Engineer: This antibody Fv covers a patch of strands and loops, edged by a helix, on the alkaline proteinase inhibitor of Yersinia ruckeri.

Target: SSLVLPKVGDLSGQWQLQLNVSGAKICDIELKNTPITPDLIWHASGDTDCLSQLLGSAPQGWRPTPDGIMLTDETGSAVAFFERAQNGYENTLPDDAGVIVLRRVQE

Starting design: VH: QVQLVQSGAEVKKPGASVKVSCKAFGYTSTNVYIHWVRQAPGQGLEWVGWIYIADGKTNYAQKFQGRVTMTRDTSISTAYMELSRLRSDDTAVYYCARSLALSRVIEIWGQGTMVTVSS VL: DIQMTQSPSSVSASVGDRVTIACRASESVRSYLNWYQQRPGKAPQLLIYAVSALQSGVPSRFSGSGSGTDFTLTINSLQPEDFATYYCQQGRSETYTFGGGTKLEIK

Backbone model:
């Protein structure tokens, strides 16, 4: 079946990233409703050091996809993909190294 | 600019080994995979394997298990692929390519290295 | 390994035509389906990631669709520079695999 692209306004807001292991650091990230490139990429910002350490690069943008959220650089190049899962959005690491969870901060 | 620059063309005899290098420019993160993908003349793309740069862990396509070794030297931002016991059907262009570890997307490709295996 | 089958293996079309290229996976690859363009004598270039997201700089005449095991790349209003071979690729498993390619010839 065809997937419906989530609206930017439905996904924008305050989010947190965390590796799902005991004691893992929580990285704050905001998915903004402000475009970098109209209709393609929106601004993302947050704890740059935390995000760089967790993701390998601090994302500066984001975009919705039918199955999830792609965190991007400022040109829209893929940094980290978080697929919709039962309890939020997830990136499953190889070799059973864990799952990075992207979840909304309640506001 | 993020760029991958590969070593030059190689001509080898059957039974020999070849080692291709792939030097990265324009980024410093080791949270990346370097993939190797080959393409025989007139044929499609064939994934050989990846190396995770942070810890050197590798994963090889089953076809190449036992003949390929991927390594890296983070001090010079360079990844290597060595293919042993070469045979004529290993003749191909070998590309290195990068994915950021969490994207599952190969978005930067090297220029390719032609490896010719002939008697 | 997840087998990726592309069809057709080649197609001949005129400038301005719409071309569709199919890609089928032997098991679900969820959203981990990417498309690459390879012009003669050049390295492949990323065209579409996560089924339908256009890479930065890719013209809007390219689109991707599908889910699970069945995916389509569409080129609307074919241009001369679109002469190339197109590959799908799955990134769901740790052993990535490419489709066999579709050569697009412009006439």
């Amino acid at each position: 079946s065809s997937l419906v692209l989530p609206k930017v306004g439905d996904l924008s807001g305050q989010w947190q990233l965390q590796l799902n292991v005991s004691g893992a650091k929580i990285c704050d990230i905001e998915l903004k409703n402000t475009p970098i490139t109209p209709d393609l990429i929106w601004h993302a910002s947050g704890d740059t050091d935390c995000l760089s350490q967790l993701l390998g690069s601090a994302p500066q943008g984001w975009r919705p996809t039918p199955d999830g959220i792609m965190l991007t650089d400022e040109t829209g190049s893929a940094v980290a993909f978080f697929e919709r899962a039962q309890n939020g959005y997830e990136n499953t690491l190889p070799d059973d190294a864990g799952v990075i969870v992207l979840r909304r901060v309640q506001e | 600019q993020v760029q991958l620059v590969q070593s030059g063309a190689e001509v080898k005899k059957p039974g020999a080994s070849v080692k291709v290098s792939c030097k990265a420019f324009g980024y410093t993160s080791t949270n990346v995979y370097i993939h190797w993908v080959r393409q025989a003349p007139g044929q499609g793309l064939e994934w050989v394997g990846w190396i995770y740069i942070a810890d050197g862990k590798t994963n090889y396509a089953q076809k190449f298990q036992g003949r390929v070794t991927m390594t890296r030297d983070t001090s010079i931002s360079t990844a290597y692929m060595e293919l042993s016991r070469l045979r004529s059907d290993d003749t191909a262009v070998y590309y290195c390519a990068r994915s950021l570890a969490l994207s599952r997307v190969i978005e930067i490709w090297g220029q390719g290295t032609m490896v010719t295996v002939s008697s | 390994d997840i087998q990726m089958t592309q069809s057709p293996s080649s197609v001949s079309a005129s400038v301005g035509d719409r071309v569709t290229i199919a890609c089928r996976a032997s098991e679900s690859v969820r959203s981990y389906l990417n498309w690459y363009q390879q012009r003669p004598g050049k390295a492949p270039q990323l065209l579409i990631y996560a089924v339908s997201a256009l890479q930065s700089g890719v013209p809007s005449r390219f689109s991707g669709s599908g889910s699970g095991t069945d995916f389509t790349l569409t080129i609307n209003s074919l241009q001369p520079e679109d002469f190339a071979t197109y590959y799908c690729q799955q990134g769901r498993s740790e052993t990535y695999t490419f489709g066999g390619g579709t050569k697009l010839e412009i006439k």

Binder residues carry HC or LC for heavy or light chain, and all others are the target's. Numbering is sequential along each chain. Where does the binder sit?

Analyst: HC L102 nestles among L55, A80, N91 and I100, while LC Y32 meets F81 and E83, and LC Y49 meets R63 and M70. All structures and outcomes here are computed, not measured.

Engineer: Each variant builds on the running best, initially the starting design. Could HC L100P with LC E94K tighten the hold?

Analyst: No, the predicted hold stays similar, so neither is kept. LC K94 replaces a like-charge pairing with a salt bridge to D95, while the proline loses most of the packing on V79. The effects may cancel.

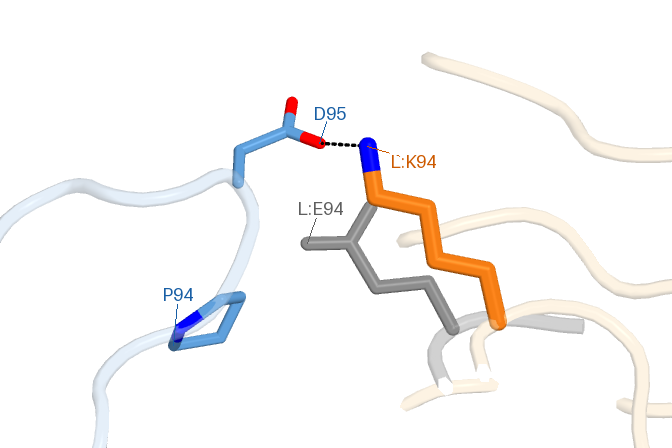
LC E94K beside P94 and D95, with the old side chain gray, the new one orange and target residues blue. Here and below, any dashes link polar atoms that lie close in one sampled model; a bond that most other predictions lack is treated as absent in the text.

Engineer: How do HC N31K, HC L100H and LC S52I alter the interaction?

Analyst: The predicted interaction is enhanced, making this the running best. LC S52 only grazes P66, whereas isoleucine lies against both P66 and L5, plausibly burying hydrophobic surface. HC K31 shifts a backbone hydrogen bond from L55 to Q53, and HC H100 stays on V79. No substitution earns the credit alone.

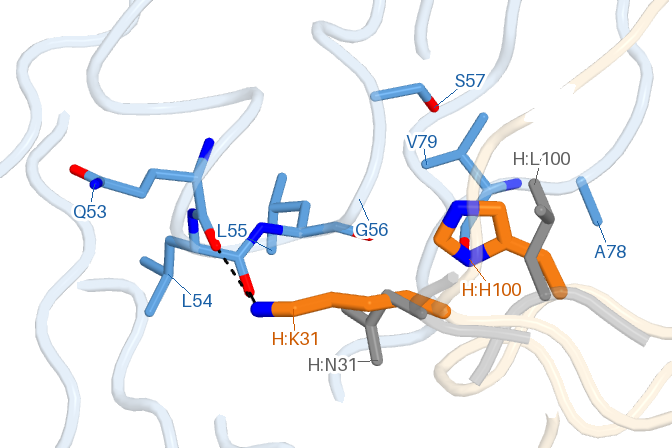
HC N31K and HC L100H with Q53, L55, G56 and V79.

Engineer: Do HC L102M, HC S103I and LC A50N make a weaker binder?

Analyst: Yes, far weaker in prediction. No reliable pose emerges, so the new contacts are unknown. The original residues fit against the L55 pocket, A78 and V79, and T65, respectively, where longer side chains may be crowded.

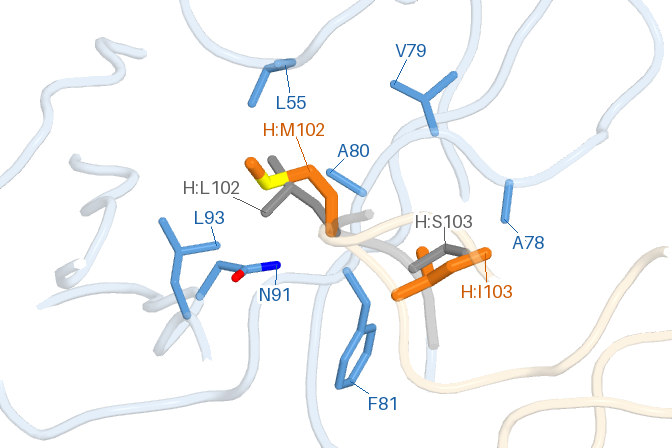
HC L102M and HC S103I with L55, A78, V79 and A80.

Engineer: How would you classify HC A54K, HC H100N and LC I52S: enhancing, neutral or detrimental?

Analyst: Probably detrimental to computed affinity. HC N100 adds a hydrogen bond to the A78 backbone, and HC position 54 finds no lasting partner either way. However, LC S52 gives up L5, and HC L102 loses packing on N91 and I100, which may outweigh the new bond.

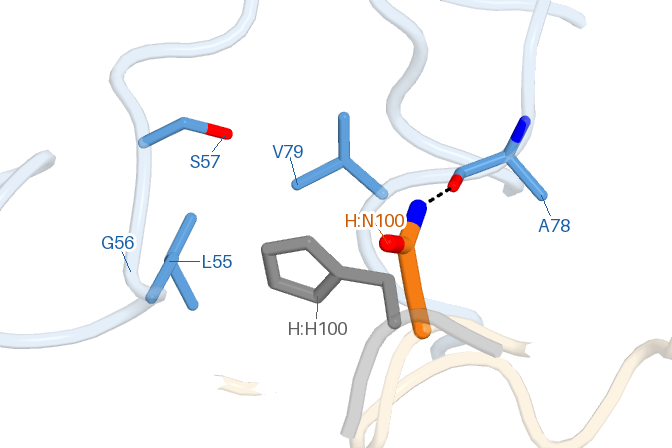
HC H100N with A78 and V79.

Engineer: True or false: HC L102H, HC V105M and LC Y32N change binding very little.

Analyst: False; predicted binding deteriorates sharply. HC H102 keeps the backbone bonds and adds a bond to N91, but loses I100 and brings polarity into a largely hydrophobic pocket. LC N32 still touches F81 but no longer reaches E83. Either could be costly, while HC M105 preserves the A78 contact.

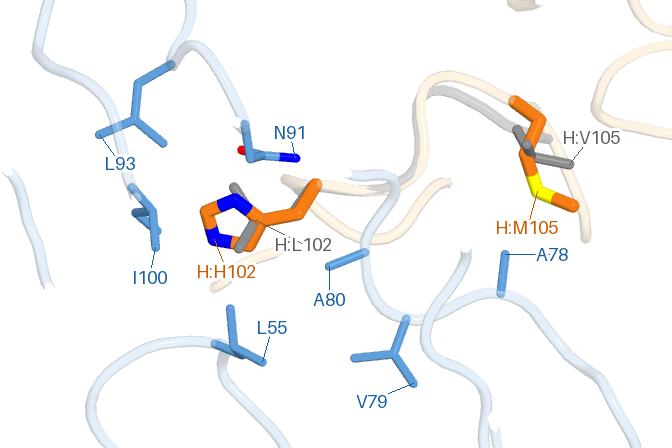
HC L102H and HC V105M with L55, A78, N91 and I100.

Engineer: Is the effect of HC E107D, LC R30N and LC I52V enhancing, neutral or detrimental?

Analyst: Neutral in prediction, and none is kept. The shorter HC D107 loses a bond to the A78 backbone, LC N30 trades the E83 salt bridge for a hydrogen bond, and LC V52 retains P66 but not L5. Gains elsewhere, including LC Y49 against A78, may compensate.

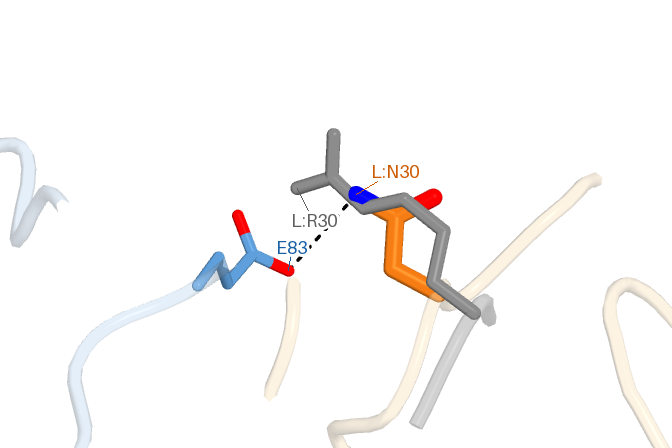
LC R30N with E83.

Engineer: Could HC K31L, HC S103V and HC E107Y give a tighter hold?

Analyst: No, the modelled hold is much looser. HC V103 extends its packing to M70 and A80, but HC L31 exchanges the Q53 backbone bond for contact with L55, and HC Y107 lets go of S77 and A78. Bonds to G56 and T92 also disappear. The added hydrophobic contact apparently cannot repay these losses.

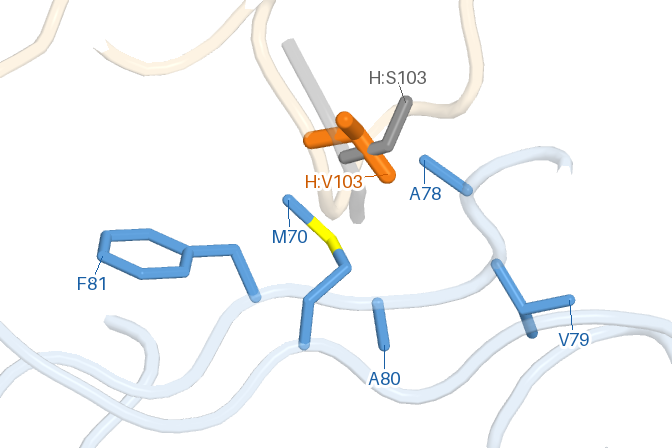
HC S103V with M70, A78, V79 and A80.

Engineer: What do HC S29L, HC K31T and HC L102Y do to the interaction?

Analyst: They leave the predicted interaction about the same, so the running best stands. HC Y102 keeps the backbone bonds to F81 and N91 and touches L93 instead of I100, suggesting the pocket accepts an aromatic ring. HC L29 and HC T31 lose their hydrogen bonds but rest against S57 and G56.

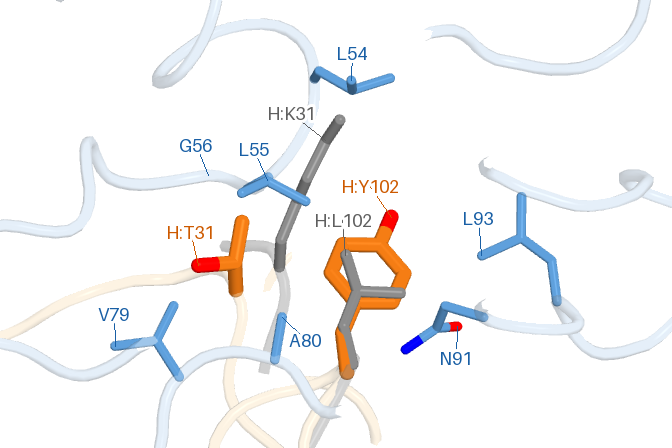
HC L102Y and HC K31T with L55, G56, N91 and L93.

Engineer: Do HC S29T and HC Y33L weaken the binder?

Analyst: No, it is predicted to be stronger, and both carry forward. HC T29 keeps serine's bond to the G56 backbone and, with its extra methyl, also packs there. HC L33 gives up a faint touch on P94, while HC W50 gains P94 and HC K57 gains D95. Removing the tyrosine may let those neighbours settle closer.

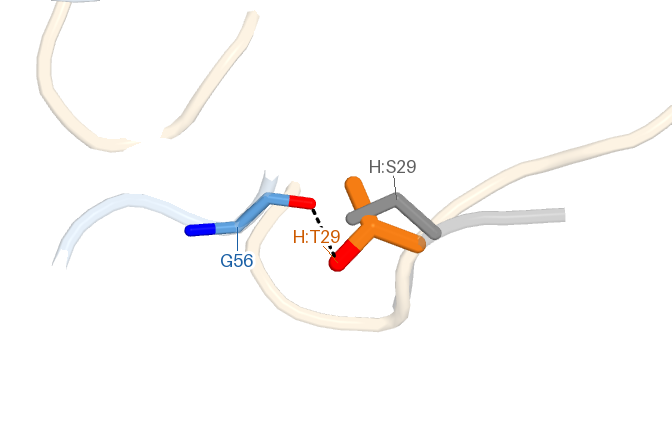
HC S29T with G56.

Engineer: Do HC T29S, HC K31N and HC K57V improve complementarity?

Analyst: No, predicted binding worsens greatly. HC V57 loses lysine's packing and salt bridge with D95, a plausible cost beside an acidic loop. The two reversions may contribute: both bond to the target backbone, but HC S29 loses packing on G56, and HC N31 on L54.

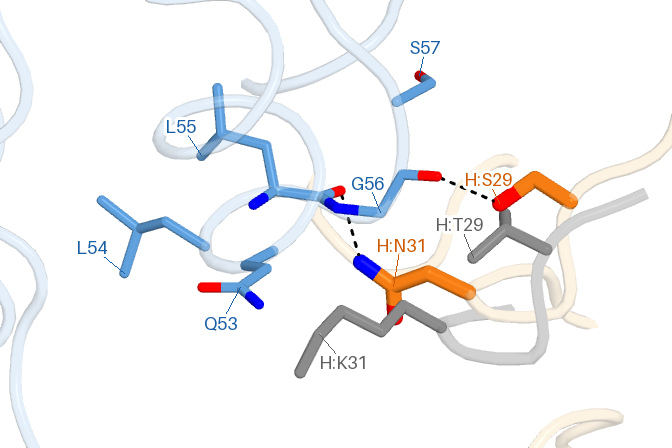
HC K31N and HC T29S with L54, L55 and G56.

Engineer: True or false: HC T29S with LC I52S makes little difference.

Analyst: False; computed binding deteriorates. HC S29 keeps its G56 hydrogen bond without the packing, and LC S52 leaves L5 and only brushes P66. The branched residues seem to fill these edges better, though contacts with T92, P94 and D95 also vanish.

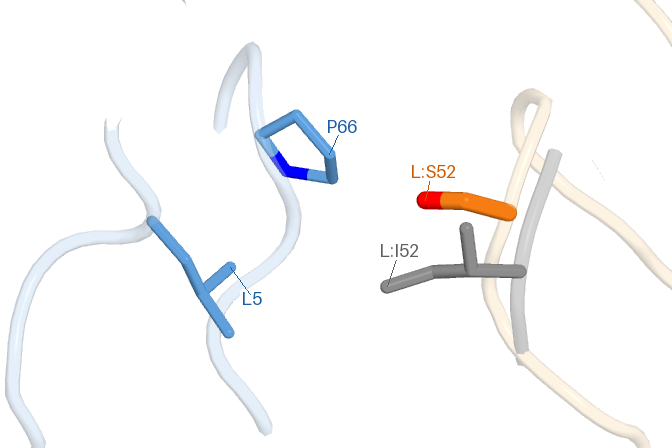
LC I52S with L5 and P66.

Engineer: How would you classify LC R30D, LC A50Q and LC A53E?

Analyst: Strongly detrimental to predicted affinity. Without a dependable pose, only the old contacts offer clues. LC R30D puts a negative charge where arginine pairs with E83, and the other substitutions replace alanines lying against T65 and R63, where room may be scarce.

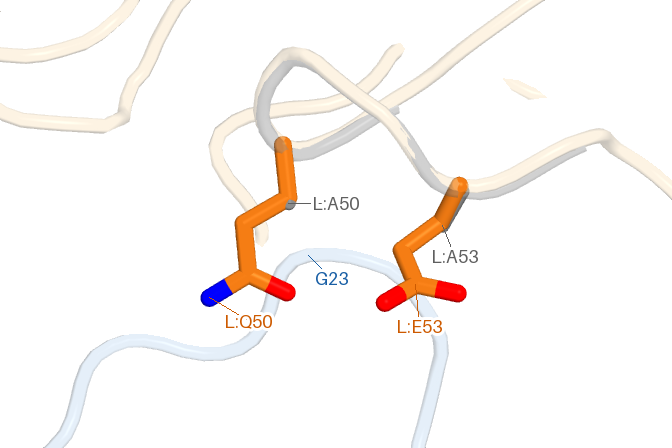
LC A50Q and LC A53E with G23, the old binder laid onto the new pose.

Engineer: Could HC A101F, LC Y49L and LC E94Y tighten the hold?

Analyst: No, a looser hold is expected. LC Y49 hydrogen-bonds to R63 and the G76 backbone while covering M70 and A78, and leucine keeps only glancing contacts. That loss may outweigh both new rings packing against P94 and the bond from LC Y94 to N91.

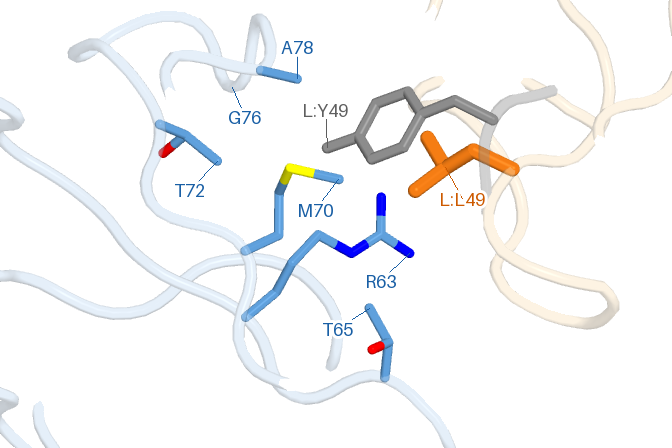
LC Y49L with R63, M70, G76 and A78.

Engineer: How do HC R104Y, LC Y32L and LC Y49W alter the interaction?

Analyst: The modelled interaction is greatly diminished. LC L32 keeps F81 but loses E83, and LC W49 covers R63 and M70 without tyrosine's hydrogen bonds. HC Y104 swaps a T92 backbone bond for contacts with F81 and N91. Hydrophobic bulk seems a poor replacement for the light-chain tyrosines, although neither is changed alone.

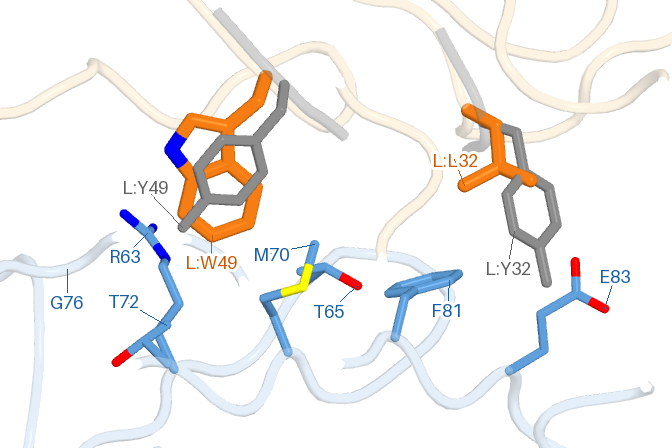
LC Y49W and LC Y32L with R63, M70, F81 and E83.

Engineer: Do LC I52H and LC S56V make a weaker binder?

Analyst: Yes, weaker by prediction. LC H52 trades L5 for a hydrogen bond to D67, while LC V56 goes from skimming T75 to touching L40, I41 and G76. These local contacts do not clearly explain the decline; HC T29 losing G56 and HC W50 losing P94 may matter.

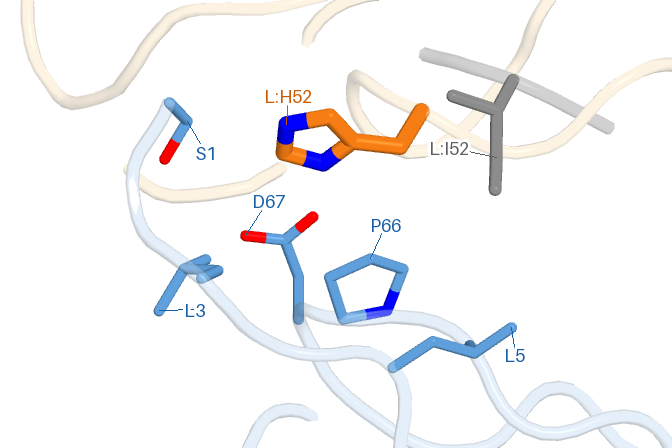
LC I52H with L5, P66 and D67.

Engineer: Do HC L102D and LC Y32A improve the fit?

Analyst: No, predicted binding is far worse, with no trustworthy pose. Burying aspartate in leucine's place between L55 and A80 would probably be costly, and alanine lacks the ring and hydroxyl that meet F81 and E83.

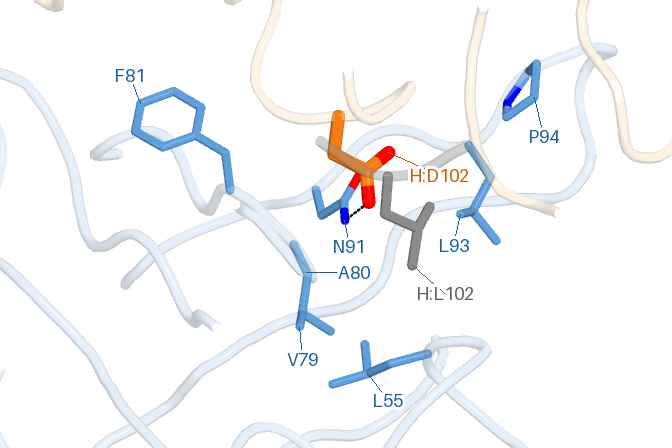
HC L102D with L55, A80, F81 and N91.

Engineer: True or false: HC D55S, LC V51I and LC E94K change binding very little.

Analyst: False; predicted binding improves, giving a new running best. HC S55 removes a negative charge near D95, LC K94 turns likely repulsion from D96 into a salt bridge, and LC I51 stays on L3. Better charge matching is a reasonable inference, but LC E94K brings no net gain alongside HC L100P, so it cannot take sole credit.

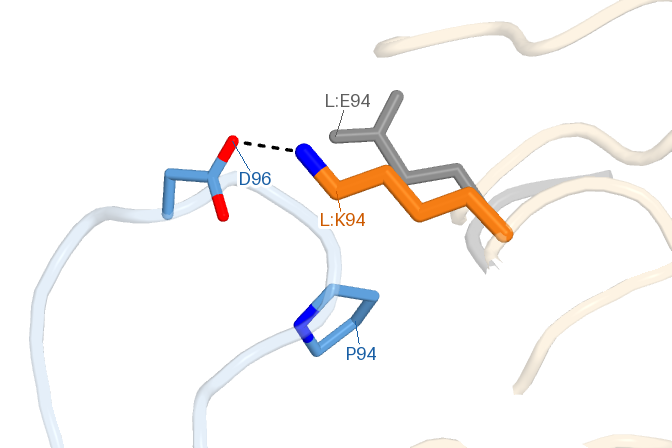
LC E94K with P94 and D96.

Engineer: Are HC T29S, HC S55Y and HC H100L enhancing, neutral or detrimental?

Analyst: Neutral for computed affinity, so none is adopted. HC S29 hydrogen-bonds to G56 in place of threonine's packing, HC Y55 remains barely within reach of D95, and HC L100 covers V79 as histidine does. These positions appear tolerant in this setting.

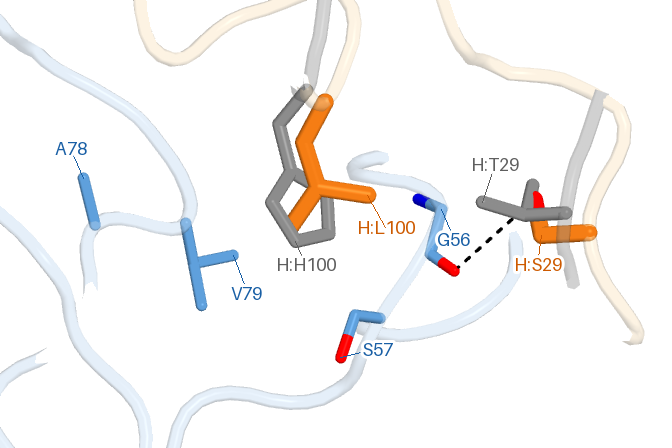
HC H100L and HC T29S with G56 and V79.

Engineer: Which design is best overall?

Analyst: The one carrying HC S29T, HC N31K, HC Y33L, HC D55S, HC L100H, LC V51I, LC S52I and LC E94K. Its predicted binding is far better than the starting design's, and its interface is confidently modelled.

Final design: VH: QVQLVQSGAEVKKPGASVKVSCKAFGYTTTKVLIHWVRQAPGQGLEWVGWIYIASGKTNYAQKFQGRVTMTRDTSISTAYMELSRLRSDDTAVYYCARSHALSRVIEIWGQGTMVTVSS VL: DIQMTQSPSSVSASVGDRVTIACRASESVRSYLNWYQQRPGKAPQLLIYAIIALQSGVPSRFSGSGSGTDFTLTINSLQPEDFATYYCQQGRSKTYTFGGGTKLEIK

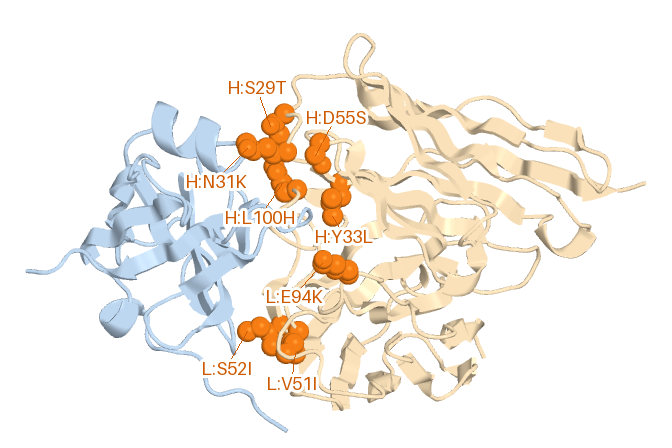
The final complex, with the target pale blue, the binder pale orange and side chains that differ from the start as orange spheres.

Engineer: What does this target want from a binder?

Analyst: Since substitutions come in groups, each preference is an inference. At the centre, the predictions favor leucine at HC 102, with tyrosine tolerated, packed between L55 and A80 and backbone-bonded to F81. They favor tyrosines at LC 32 and LC 49, which combine packing with hydrogen bonds to E83 and R63.

Near D95 and D96, they favor lysines at HC 57 and LC 94 and an uncharged HC 55. At the edges, they favor a branched hydrophobic residue at LC 52, a polar or positive partner for E83 at LC 30 and, less firmly, threonine at HC 29.

They disfavor acids at HC 102 or LC 30, histidine at HC 102, larger residues at HC 103 or LC 50, and swapping either of those light-chain tyrosines for a side chain that loses its hydrogen bonds.